# Side-chain changes in a minibinder against prophage integrase IntA

The starting design was a 76-residue minibinder directed at prophage integrase IntA from Pseudomonadota, or possibly one domain of that protein.

Target sequence: MRTINRLSTQGVARNGKPGLYADGGGLYLQITKAGVKSWLFRYMRDGKARGMGLGPLHTIGLAEARTRALEC

Starting design: SNPENSAYPEEQFRELLDIFRLMAEDPWEEKIKKTGEPVTEADYNAAVAKYGAALDDDQVKVFRRVLRDLRERLNQ

In silico complex, binder last:
């Protein structure tokens, strides 16, 4: 099993089940009951855990979300 | 019903709650640090509304308690 890059472009597009789906490295896809898909990122800064939203899937694709997570 | 169609299973829900708490905590800490003002009821209600829209009713109740406890801790 991979520890990062666990999601796929096809998988995120086809998945309609509400849930929180880890890609690895602190990146998650959140799917709501309404079917809204958004990226969440959990990370460490100055020894403290932090969280941020990276934007919706319909404007921020998987590759871009990964790039943004790495830049943080 | 199909368990795969349930909202967030417990482990996912706990992880989501932790992420939402962290997303609320940073701006609340920053407000206190920069202004000296406490986290207000309006701040609390805004965070519940912002993140709680993704949660079902029982999950929102849990999230409200998480954010209330956070607010109390930060306002000490």
């Amino acid at each position: 099993m991979r520890t990062i890059n666990r999601l796929s472009t096809q998988g995120v597009a086809r998945n309609g089940k509400p849930g929180l789906y880890a890609d690895g490295g602190g990146l998650y896809l959140q799917i709501t009951k309404a079917g809204v898909k958004s990226w969440l990122f959990r990370y460490m800064r100055d020894g403290k855990a932090r969280g941020m939203g990276l934007g919706p899937l319909h404007t921020i694709g998987l590759a871009e979300a990964r790039t943004r997570a790495l830049e943080c | 019903s199909n368990p795969e169609n349930s909202a967030y299973p417990e482990e996912q829900f706990r992880e989501l709650l932790d992420i939402f708490r962290l997303m609320a905590e940073d701006p609340w800490e920053e407000k206190i640090k920069k202004t000296g003002e406490p986290v207000t009821e309006a701040d609390y209600n805004a965070a519940v509304a912002k993140y709680g829209a993704a949660l079902d009713d029982d999950q929102v109740k849990v999230f409200r308690r998480v954010l209330r406890d956070l607010r109390e801790r930060l306002n000490q």

All structures were modelled, and computation alone decided whether a change helped, hurt or preserved binding. Target residues are labelled as such throughout; all others belong to the binder.

The binder laid its first helix across the target's strands. L16, I19, L22 and M23 supplied nonpolar packing, while D18, E25, D26 and E29 formed salt bridges with the target's basic patch of R42, K48 and R50. In the preceding loop, Y8 and Q12 hydrogen-bonded to the target's backbone. This design was the first running best.

1. The first mutant was E4->D + D18->G + L22->F. E4 had grazed target K17, D18 had paired with target R42, and L22 had packed against target R42, A49 and R50. The result was a large predicted loss, with no reliable bound arrangement. Glycine removes a charge and destabilizes helices, and phenylalanine may have crowded the site, but the effects could not be separated.

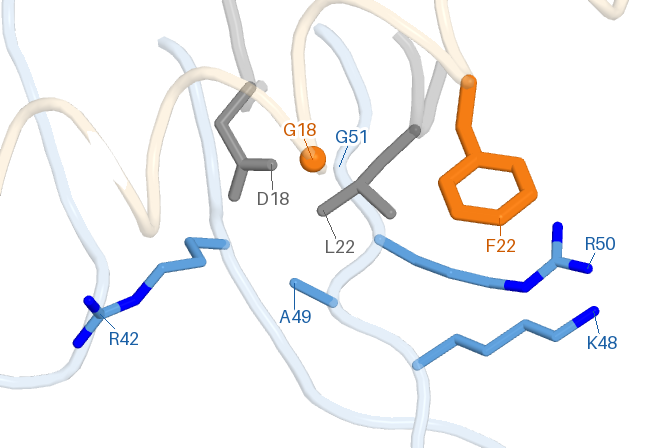
L22->F and D18->G near target R42, A49 and R50, with old side chains gray, new ones orange and target residues blue. Each close-up shows one of several predicted models, with close polar atoms joined by dashes; the text follows the consensus of the predictions, so the two can differ.

2. In E4->R + E15->D + L22->F, the same loop glutamate and helix leucine were replaced along with E15, which had packed on target L20 and Y28 and hydrogen-bonded to the latter. Binding was predicted to suffer greatly, and the model found no convincing placement. Aspartate may have been too short to reach the tyrosine, although the recurring phenylalanine was also suspect.

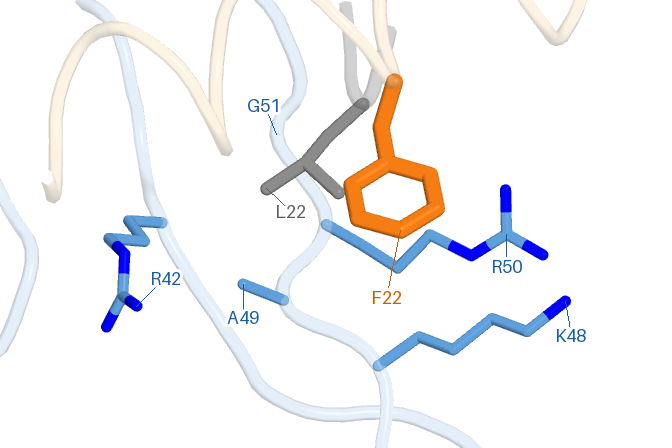
L22->F beside target R42, K48, A49, R50 and G51.

3. Y8->Q + L16->F + L22->E altered the leucine at 22, another lying on target L20 and Q30, and a tyrosine hydrogen-bonded to target Q30 and the backbone of target I31. A large predicted loss followed, leaving the interface undefined. Glutamate might seem suited to the nearby arginines, but leucine had probably been covering their nonpolar stems.

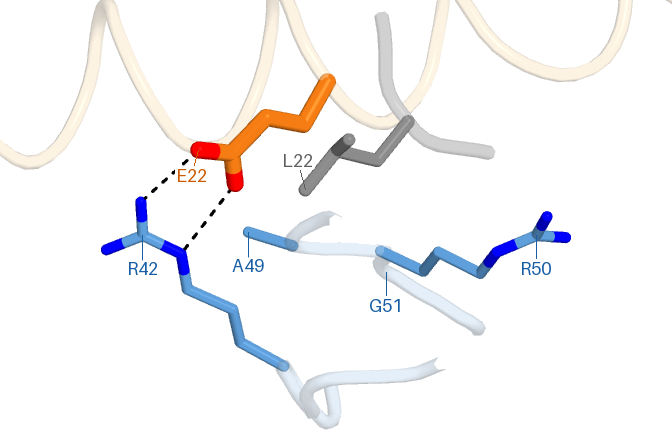
L22->E among target R42, A49, R50 and G51.

4. Next came E4->D + F20->E + M23->T. E4 was peripheral, F20 had brushed target Q30 and L40, and M23 had rested on target L40, G51 and M52. These changes were predicted to impair binding severely, and no dependable complex emerged. A carboxylate and a short, branched side chain were probably poor covers for this largely nonpolar surface.

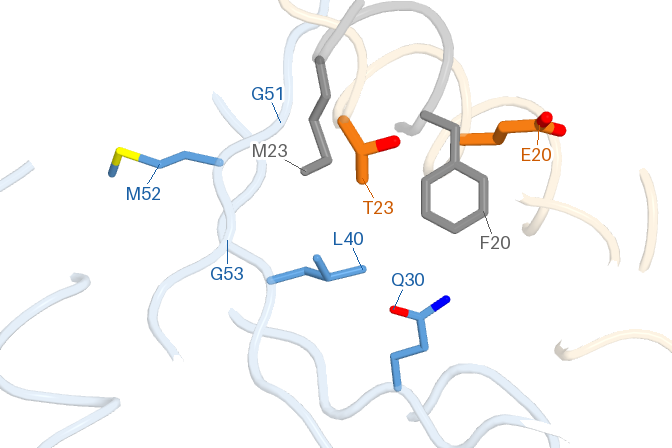
M23->T and F20->E near target Q30, L40, G51 and M52.

5. The mutant Q12->S + D26->G + A54->L replaced a hydrogen-bonding partner of the backbone at target L20, a salt-bridge partner of target R50, and an alanine just touching target Q30 and T32. It gave a clear predicted gain and became the running best. S12 and G26 made only faint contact, but the backbone of L54 hydrogen-bonded to target Q30. F20 now packed on target L40, E29 paired with target R50, and D56 bonded to the backbone of target K33. The D18 and E25 salt bridges disappeared, as did the packing of M23 on target L40. Closer engagement of the loop around 54 may have outweighed these losses, though no single change could be credited.

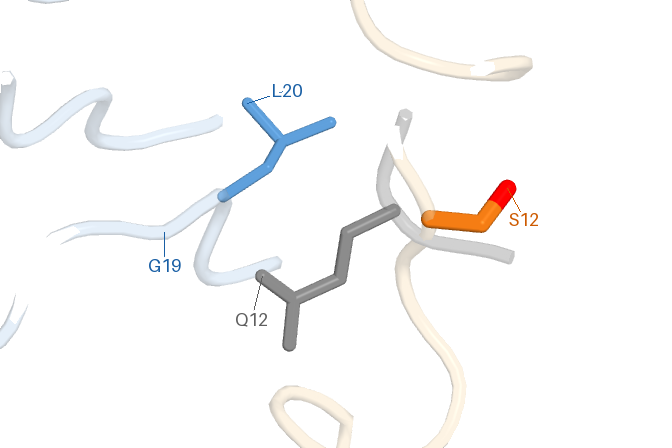
Q12->S beside target G19 and L20.

6. Y8->F + F20->A + D56->E followed. In the running best, Y8 lay on target G19 and Y21, F20 on target Q30 and L40, and D56 against target K33. The predicted loss was large, with no trustworthy pose. Removing the ring at 20 plausibly left a packing gap, although the subtler changes may have contributed.

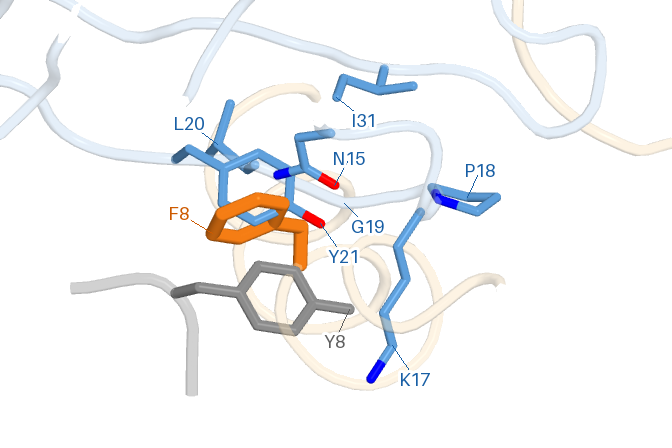
Y8->F near target G19, L20 and Y21, with the designs superimposed.

7. In A7->R + G26->A + L54->W, A7 had no lasting contact, G26 skimmed target R50, and L54 bonded to target Q30 through its backbone. Binding was predicted to be much impaired. R7 found no steady partner, yet A26 packed on target R50, W54 added packing on target T32 and V36, and D18 regained its salt bridge. The binder shifted, however, parting F20 from target Q30 and breaking the hydrogen bond of D56. Accommodating the bulkier side chains may have cost more than their contacts returned.

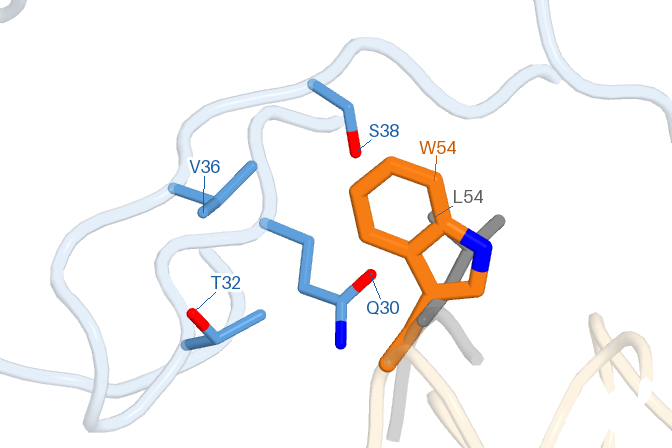
L54->W with target Q30, T32, V36 and S38.

8. S1->Y + F20->W + E25->W placed large aromatics at the free terminus, at the phenylalanine covering target Q30 and L40, and at a glutamate barely reaching target R50. This brought a large predicted loss and no credible docking. Tryptophan may have been too big at 20, and the change at 25 removed an acid near basic target residues.

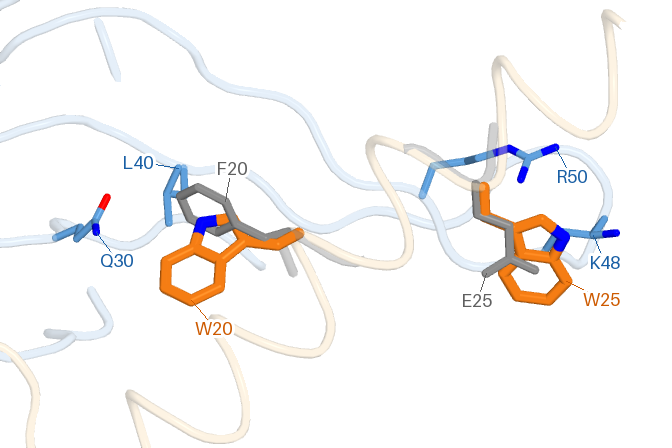
F20->W and E25->W near target Q30, L40, K48 and R50, with the designs superimposed.

9. Y8->L + E11->V + D56->T changed the tyrosine on target G19 and Y21, a glutamate without a steady partner, and the aspartate bonded to target K33. The combination was predicted to improve binding plainly, and it became the running best. The binder moved, setting L8 against target G11, N15 and Y21, and V11 against target L20, A22 and Y28. The backbones of P9 and V11 hydrogen-bonded to those of target A22 and L20, respectively, and P9 also packed on target R6 and L7. T56 kept only light contact, and E15 and L16 lost some packing. Valine favors an extended backbone, so it may have helped the loop pair with the target's strand, though its effect was not isolated.

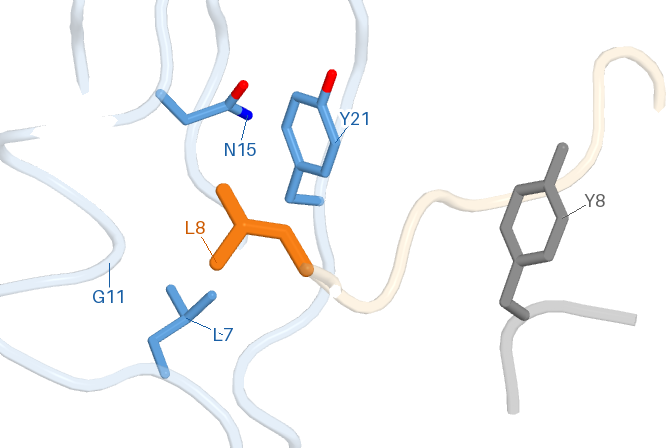
Y8->L among target L7, G11, N15 and Y21, with the designs superimposed.

10. The changes were then E10->L + G26->E + L55->W. E10 now formed a salt bridge with target K17 and packed on target Y21, G26 lay near target R50, and the backbone of L55 bonded to target K33. A large loss was predicted, and the binder had no settled position. Leucine could not keep the salt bridge, and either of the larger side chains may have clashed.

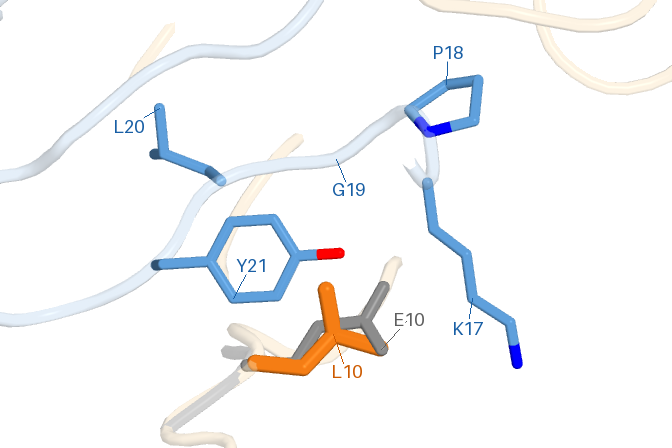
E10->L beside target K17 and Y21.

11. L8->Y + L22->M + L54->A replaced the leucines lying on target G11, N15 and Y21, on target R42, A49 and R50, and on target G19, Q30 and T32, respectively. Predicted binding was essentially unchanged, and the running best was retained. Y8 kept its predecessor's partners, reached target L7 and hydrogen-bonded to the backbone of target V12. M22 preserved the leucine's contacts, whereas A54 only grazed its neighbors. P9 gained packing on target A22, and I19 lost it on target R42. Flexible methionine appeared to be a fair substitute, while small gains and losses elsewhere may have cancelled.

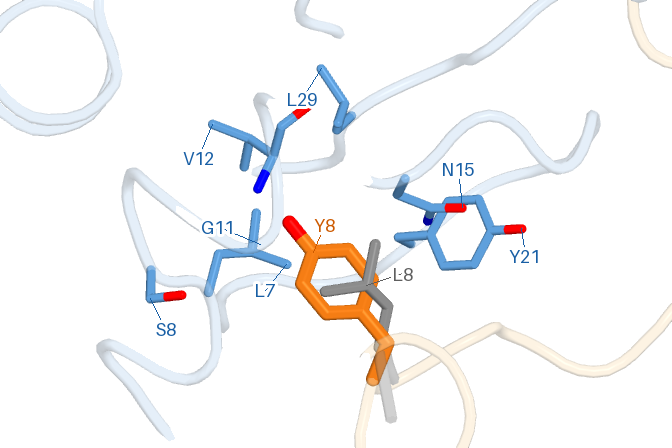
L8->Y with target L7, G11, V12, N15 and Y21.

12. Y51->I + L54->E + T56->E changed that same L54, together with residues lightly touching target Q30 and K33, respectively. The mutant was predicted to bind far more weakly. I51 made no steady contact, E54 packed only on target T32, and E56 formed no salt bridge with target K33. L55 lost its backbone hydrogen bond, although E15 regained packing on target Y28. The added charges may have loosened the loop from the target.

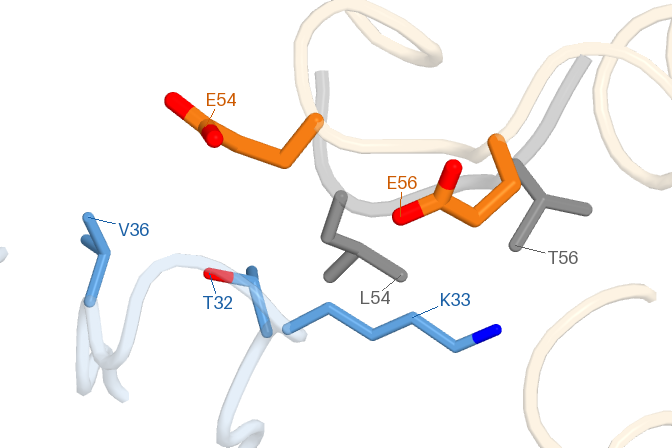
L54->E and T56->E near target T32, K33 and V36, with the designs superimposed.

13. V11->M + L22->Y + Y51->N involved the valine paired with the target's strand, the leucine against target R42, A49 and R50, and the tyrosine at the edge of target Q30. The predicted loss was again large, and no complex could be modelled with confidence. Methionine may have fitted the valine's site poorly, and every mutant with a ring at 22 had now fared badly.

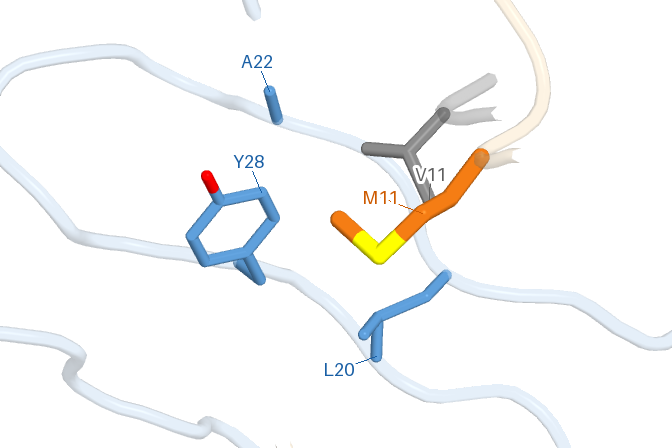
V11->M against target L20, A22 and Y28.

14. E10->W + E25->S + G26->E replaced the partner of target K17, a glutamate at the fringe of target K48 and R50, and the glycine next to it. It was predicted to impair binding greatly, leaving the pose uncertain. As in mutant 10, the salt bridge at 10 was removed while glutamate entered at 26, so either could have been responsible.

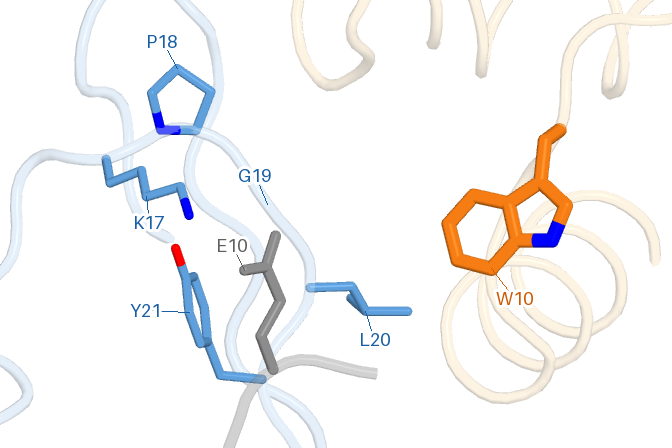
E10->W beside target K17 and Y21, with the designs superimposed.

15. L22->N + M23->L + L55->N altered the adjacent helix residues covering target R42, A49, R50, L40, G51 and M52, plus the leucine whose backbone met target K33. A steep predicted loss resulted, without a reliable binding mode. Asparagine probably offered too little nonpolar surface at 22, and branched leucine may have lacked methionine's reach at 23.

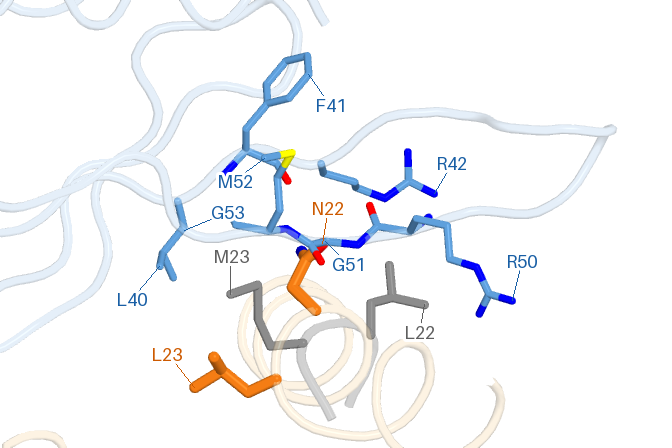
L22->N and M23->L over target L40, R42, R50, G51 and M52, with the designs superimposed.

16. In E15->I + E30->K + A53->S, E15 had hydrogen-bonded to target Y28, E30 had no steady contact, and A53 had just touched target K33. Predicted binding fell sharply, and no well-defined interface remained. Isoleucine cannot accept that hydrogen bond, and lysine may have been repelled by the target's basic patch.

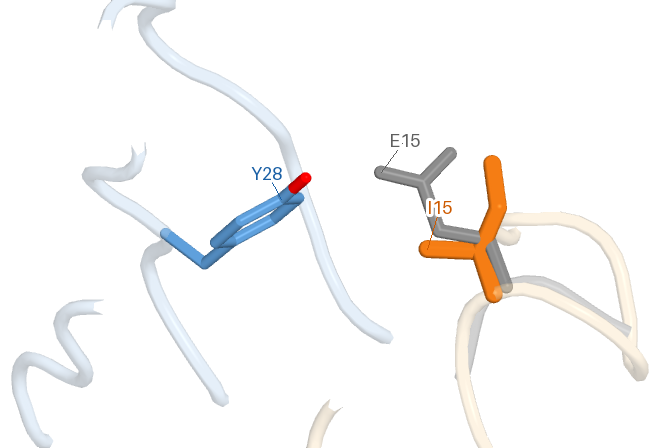
E15->I beside target Y28.

The best design overall was mutant 9, which carried Q12->S + D26->G + A54->L and Y8->L + E11->V + D56->T. Its interface was modelled with confidence, and it was predicted to bind better than the starting design.

Final design: SNPENSALPEVSFRELLDIFRLMAEGPWEEKIKKTGEPVTEADYNAAVAKYGALLTDDQVKVFRRVLRDLRERLNQ

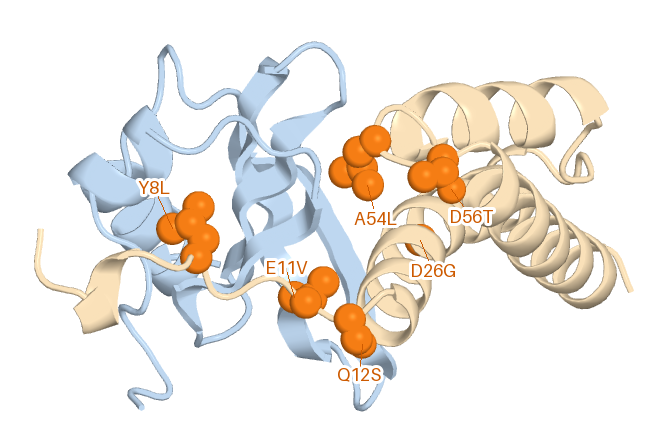
The final complex, with the target pale blue, the binder pale orange and side chains that differ from the start as orange spheres.

The predictions favored a loop that paired with the target's strand through the backbones of P9 and V11, with valine packing at 11 and leucine or tyrosine at 8. Along the helix, they favored nonpolar L16, I19, F20 and M23 over the surface around target L20, Y28 and L40, with leucine or methionine at 22. Glutamates at 10, 15 and 29 met target K17, target Y28, and target K48 and R50, respectively. The loop at 54 and 55 held the region of target Q30 to K33, with leucine or possibly alanine at 54.

Because the changes came in groups, the cautions are tentative. The predictions disfavored aromatic or polar residues at 22, tryptophan or glutamate at 54, replacement of E10, V11, E15, F20 or M23, and enlargement of G26. A well-fitting side chain appeared to matter more than added bulk or charge.